Side-chain substitutions in a minibinder against peptide-methionine (R)-S-oxide reductase

The starting design is a 76-residue helical minibinder that sets its second and third helices, and the loop between them, against a eukaryotic peptide-methionine (R)-S-oxide reductase. All structures and binding effects here are predictions, and nothing has been measured.

Target sequence: MAAPGSVQKSEEEWRAVLSPEQFRILREKGTEPKFTGEYDKVFEEGVYNCSGCGTPLYKSTTKFDSGCGWPAFYEGLPGAINRSPDPDGRRTEITCAACGGHLGHVFKGEGHKVPTDERHCVNSVSVKLVPGKSTL

Starting binder: GKPYKDMSPRERAMHDLMKRMRRAARRIQAGEPVALAELDELRREGEQFMIPGEPLYTDELQALFIILLAAWRRAQ

In silico complex, binder last:
Amino acid sequence: MAAPGSVQKSEEEWRAVLSPEQFRILREKGTEPKFTGEYDKVFEEGVYNCSGCGTPLYKSTTKFDSGCGWPAFYEGLPGAINRSPDPDGRRTEITCAACGGHLGHVFKGEGHKVPTDERHCVNSVSVKLVPGKSTL
Amino acid sequence: GKPYKDMSPRERAMHDLMKRMRRAARRIQAGEPVALAELDELRREGEQFMIPGEPLYTDELQALFIILLAAWRRAQ
């Protein structure tokens, strides 16, 4: 299980290590335009790490094509993903458990033919694929 | 489309945002300067609507946002 909050930085520290676009998405909860993200249509084998802190988040084997214009995963690595209901109760935010970086939102019960019937809808900017067969 | 008076608060926010985004995009495409602060504000506001499942996420919003995002990136 990833230790929640194990990676903590001040806003200034994050600005120093993140690109402006990464900061806007990971720290300010922005969203990349649909169908434009680097990993939208990528199904290469590997592990997707948090682009902010490097924590492994998703195996490529859980990635699927949802057709929605953003990378989709049906399951995160154990303890890697935190969930937080939005204030309006309509959606559930997903964040990196280690650093709190915004990943996107998770949707349940959409009828996808995946083991969890969940769609972790994730910004490409929030993750970095490390190619190759996973040992995790 | 729907008269402004019949719009929900969220629809009105989108409508008002789209007017500002269209104006900024026209200035960008004409080669006119647009301040980074204005680009930054429009980008942040647009992102509130550019999320999975948002009914107000239209092709026009997408197209305008891409123009503004490109200008924002160049200003970084």

Helix 2 of the binder supplies salt bridges, from R44 to target E28 and from E47 to target R24. In the loop that follows, P52 rests against the target's W70, F107 and C121. Helix 3 gathers F65, I66 and L69 around target P33, while its Q62 hydrogen-bonds to the backbone of target K34 and its W72 lies across the target's P20, E21 and R24. Each variant is compared with the working design, meaning the best one so far.

The first variant, L69A in helix 3, is predicted to bind far worse. Leucine touches target P33, and with alanine the binder cannot be placed reliably. A methyl group is probably too short to maintain the nonpolar packing against the proline ring.

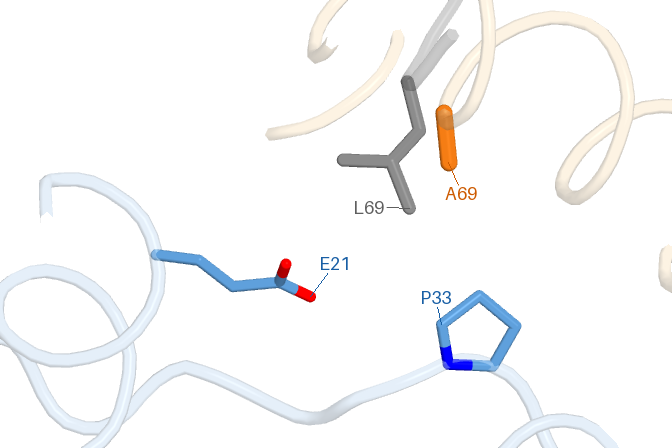
L69A is shown with the old side chain in gray, the new one in orange, and target E21 and P33 in blue. Only one of the repeated predictions is pictured each time, with dashes for its possible hydrogen bonds; the discussion ignores those that don't recur across predictions.

R44A, in helix 2, is expected to give a weaker binder. The salt bridge to target E28 disappears, and alanine only grazes target R24. Losing that charge pair is the likely cost.

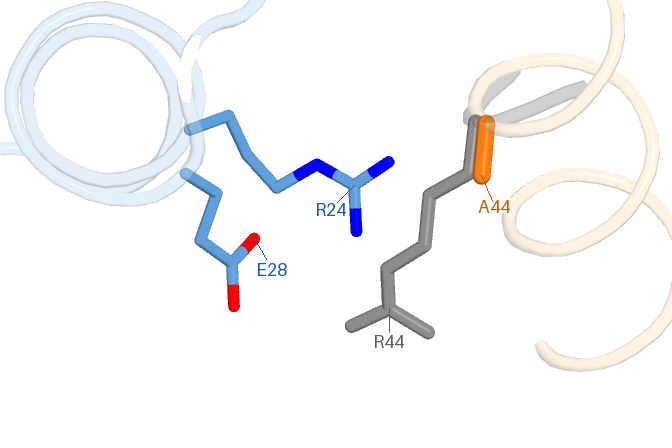
R44A is shown beside target R24 and E28.

Together, the loop substitutions I51Q and P52L are predicted to destabilize the complex. Originally I51 leans on target R91 and P52 on the target's W70, F107 and C121. The variant has no dependable modelled position, so its contacts offer no explanation, and neither substitution can be blamed alone.

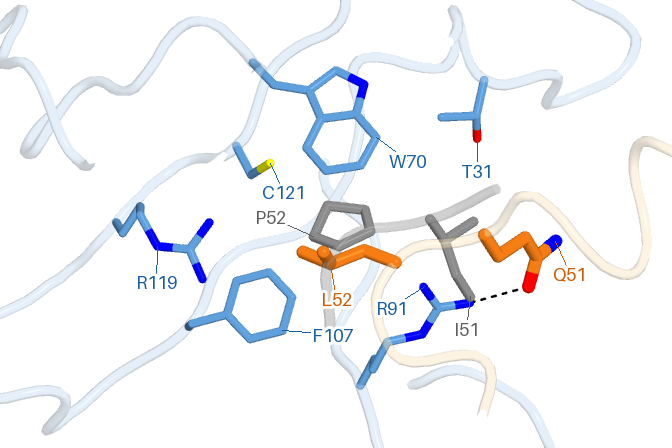
I51Q and P52L appear with target T31, W70, R91, F107, R119 and C121.

A variant pairing R43K in helix 2 with Q62R in helix 3 is predicted to bind much more weakly. Binder R43 lies against target R24 despite their like charges, and Q62 bonds to the backbone of target K34. Disturbing that bond may matter, but the variant's placement is uncertain and the two effects cannot be separated.

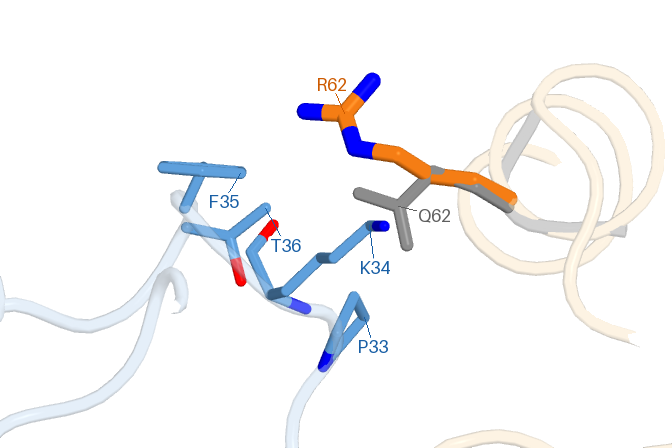
Q62R, overlaid on the earlier design's pose, is shown with target P33, K34, F35 and T36.

With F65W in helix 3, the design is predicted to bind better. Both rings contact target P33, and the broader indole may cover the proline more fully. Elsewhere, binder R43 no longer has its charge close to target R24, which could ease repulsion, and binder M50 leaves target P33. This variant becomes the working design.

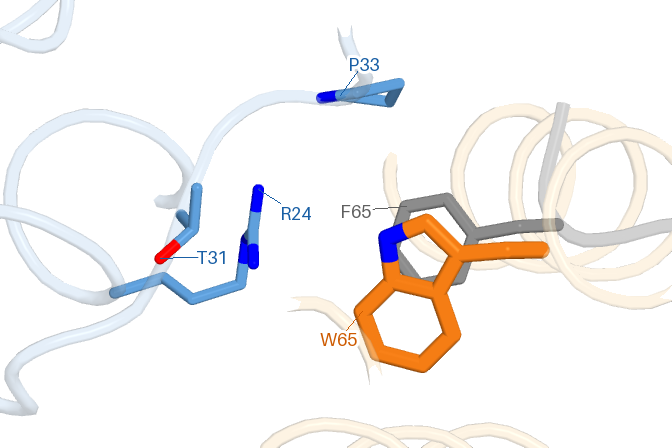
F65W is shown with target R24, T31 and P33.

Near the end of helix 3, W72N is predicted to destabilize the complex greatly. In the working design this tryptophan covers target P20 and R24. Asparagine makes no lasting contact, and binder Q76 also loses target P20, suggesting that the large ring holds this end of the binder down.

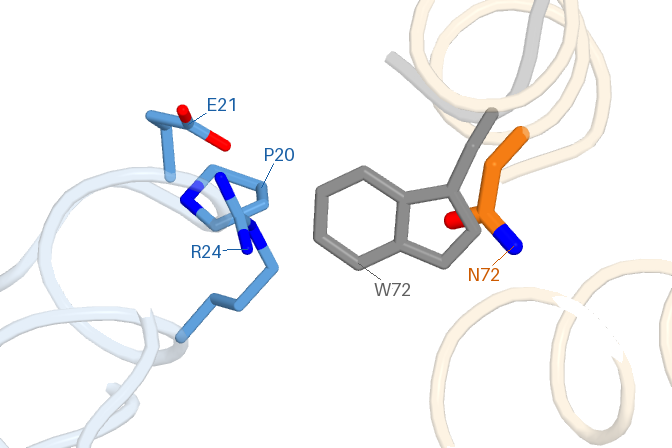
W72N appears beside target P20, E21 and R24.

Combining E47R in helix 2 with G53S in the loop is expected to make a far weaker binder. E47 pairs with target R24, while G53 only brushes target R91. No trustworthy arrangement emerges for the variant. Putting a positive charge opposite an arginine is a plausible cause, though replacing a flexible loop glycine could contribute.

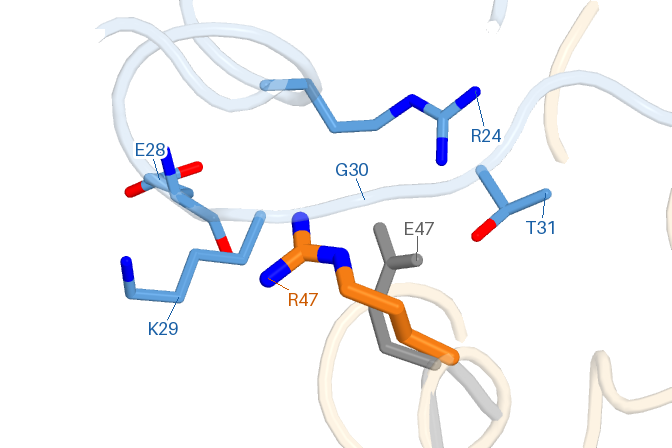
E47R, overlaid on the earlier design's pose, appears with target R24, E28, K29, G30 and T31.

The W72L variant is predicted to bind far worse. Like asparagine, leucine fails to keep tryptophan's contacts with target P20 and R24, and binder Q76 again comes away from the target. Hydrophobicity alone seems insufficient here, which points to the reach and flat face of the indole.

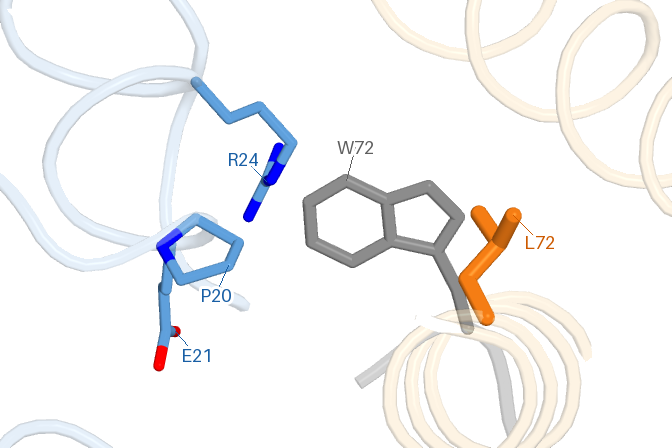
W72L is shown with target P20, E21 and R24.

With Q62Y alone, the binder is predicted to bind much more weakly. Tyrosine lies against target P33 and K34 but lacks glutamine's hydrogen bond to the K34 backbone. Binder Y57 trades packing for a hydrogen bond at target K34, binder E47 gains a bond to the backbone of target T31, and the charge of binder R43 returns close to target R24. The new contacts apparently do not make up for the lost amide.

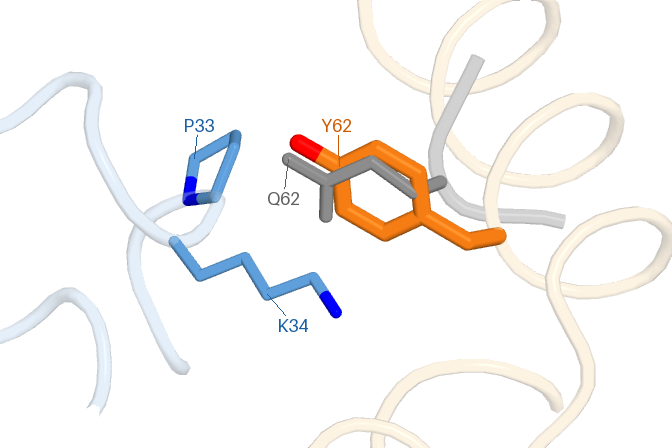
Q62Y appears next to target P33 and K34.

In the loop, P52D is predicted to destabilize the complex severely. Aspartate still touches the target's W70, F107 and C121 and adds a salt bridge to target R119. However, proline's contact with target T31 and backbone hydrogen bond to target R91 are gone, as is the bridge from binder E54 to that arginine. Stripping water from a carboxylate among aromatic rings may also be costly.

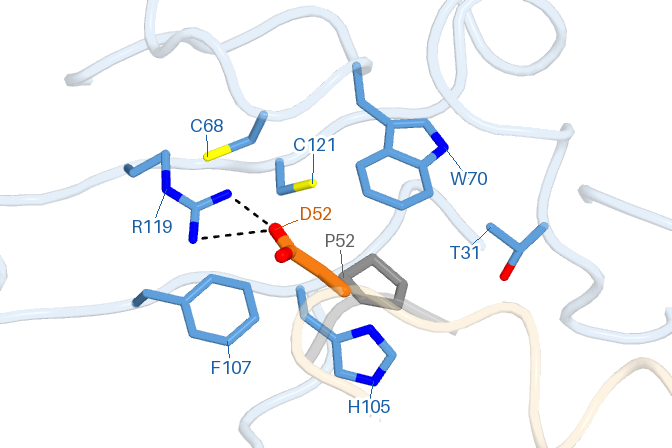
P52D is shown among target T31, C68, W70, H105, F107, R119 and C121.

Further along the loop, E54D is expected to yield a much weaker binder. Glutamate forms a salt bridge with target R91, whereas aspartate has no persistent partner. The charge is unchanged, but one methylene fewer seems to leave it out of reach.

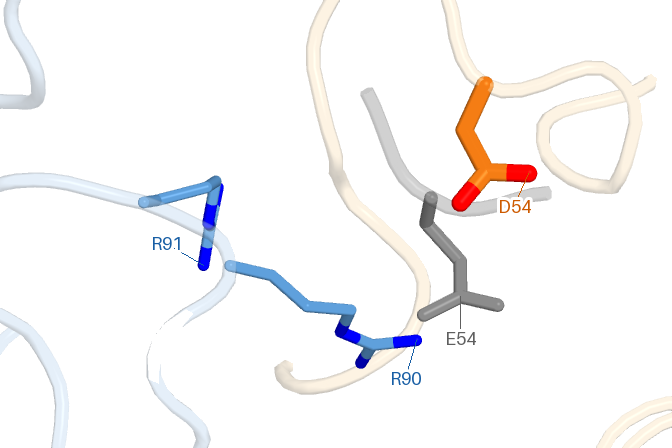
E54D appears with target R90 and R91.

The same exchange in helix 2, E47D, is predicted to stabilize the complex. Both acids form a salt bridge with target R24, so the contacts do not explain the gain, though a shorter side chain may give up less freedom on binding. D47 joins W65 in the working design.

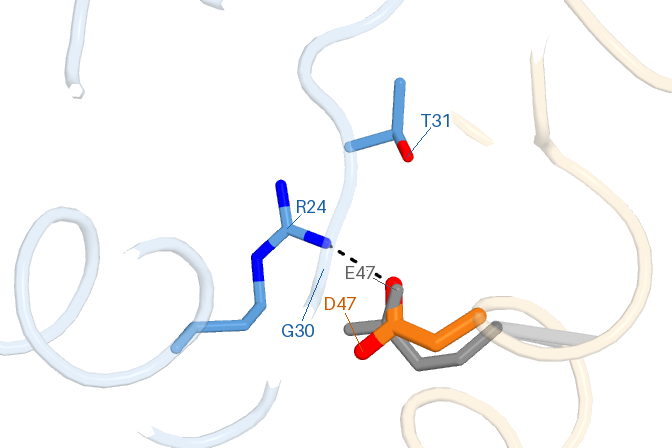
E47D is shown with target R24, G30 and T31.

A variant carrying R10M in helix 1 and Q62F in helix 3 is predicted to bind far worse. Methionine removes a positive charge near target R90 and R91 and scarcely reaches R90. Phenylalanine touches target K34 but cannot hydrogen-bond to its backbone, and binder Y57 loses its own bond there. Binder P52 loses target R91 and F107, although M50 and I51 pick up target T31 and H105, respectively. The result resembles Q62Y, but R10M may share the responsibility.

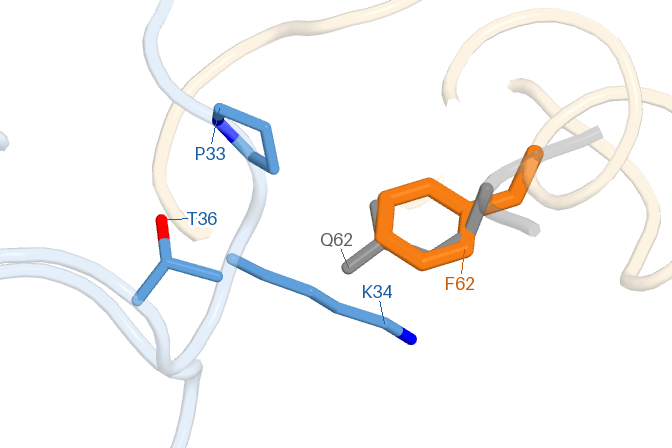
Q62F appears with target P33, K34 and T36.

L69W is expected to produce a far weaker binder. Leucine now sits against target R24 and P33. Tryptophan keeps both, adds the target's E21, I25, T31 and E32, and hydrogen-bonds to E21, but binder R44 loses its bridge to target E28. The bulky ring may push the neighboring interface out of position. Taken with L69A, this suggests a space sized for leucine.

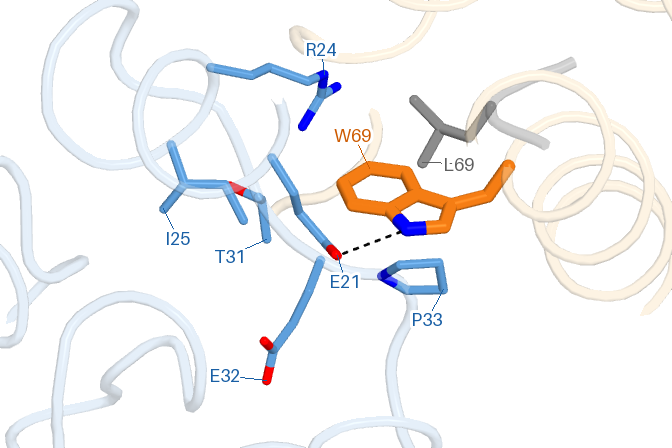
L69W is shown among target E21, R24, I25, T31, E32 and P33.

With P52Q and G53E together, the design is predicted to bind more tightly. Glutamine retains proline's packing and its backbone bond to target R91, and adds hydrogen bonds to target H105 and the backbone of target C121. Where glycine hardly met the target, E53 rests on target F107 and forms a salt bridge with target R119. Binder R10 also settles against target R90, while binder M50 loses a backbone bond to target T31 and Y57 leaves target W70. Either substitution could account for the gain, and both enter the working design.

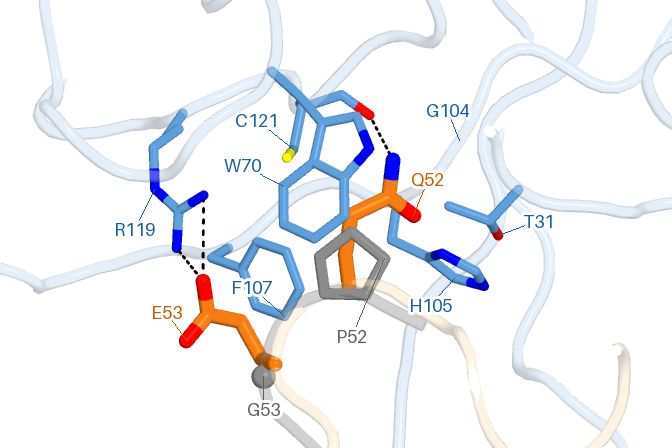
P52Q and G53E appear with target T31, W70, G104, H105, F107, R119 and C121.

R10W plus Q52F is predicted to destabilize the complex greatly. Binder R10 touches target R90, but tryptophan finds no steady contact. Phenylalanine gives up all of glutamine's interactions and meets only target R90, and binder E54 loses its bridge to target R91. The loop appears displaced, though this pair cannot show which substitution moves it.

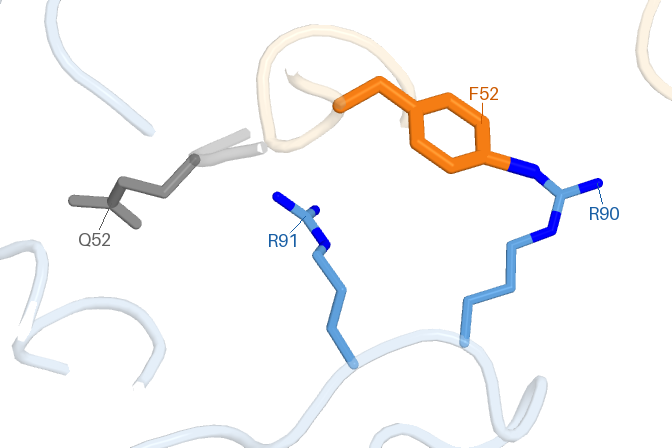
Q52F is shown near target R90 and R91, with the old binder overlaid on the new pose.

With Q52F by itself, the design is predicted to bind much more weakly. The ring keeps glutamine's packing partners and adds target G104 and H105, and the backbone bond to target R91 survives. The hydrogen bonds to target H105 and C121 are lost, however, and binder R10 moves away from target R90 and R91. Despite its aromatic lining, this site seems to suit a neutral amide better than a bulky ring.

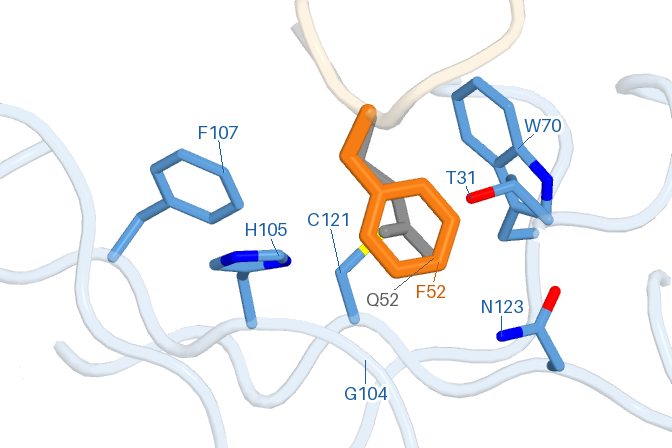
Q52F appears among target T31, W70, G104, H105, F107, C121 and N123.

The best design overall carries E47D, P52Q, G53E and F65W. It is expected to be a far stronger binder than the start, and its interface is modelled with confidence.

Final binder: GKPYKDMSPRERAMHDLMKRMRRAARRIQAGEPVALAELDELRREGDQFMIQEEPLYTDELQALWIILLAAWRRAQ

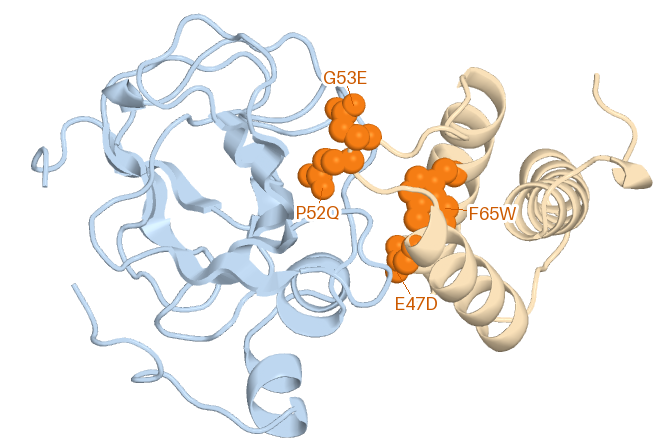
The whole final complex is shown with the target in pale blue, the binder in pale orange, and side chains that differ from the start as orange spheres.

For this target, the predictions favor a helix 3 with closely fitted nonpolar side chains: tryptophan at 65 and leucine at 69 against target P33, and tryptophan at 72 over target P20 and R24. They also favor glutamine at binder position 62, bonding to the backbone of target K34. Beside target W70, F107 and C121, the preferred combination is a neutral, hydrogen-bonding Q52 with E53 reaching target R119. The other favored charge pairs are binder R44 with target E28, the short D47 with target R24, and the longer E54 with target R91.

The predictions argue against shrinking binder position 72, making 69 much smaller or larger, putting an aromatic ring at 62, placing aspartate or phenylalanine at 52, and probably reversing the charge at 47. They favor keeping existing hydrogen bonds and salt bridges over adding bulk simply to touch more of the target.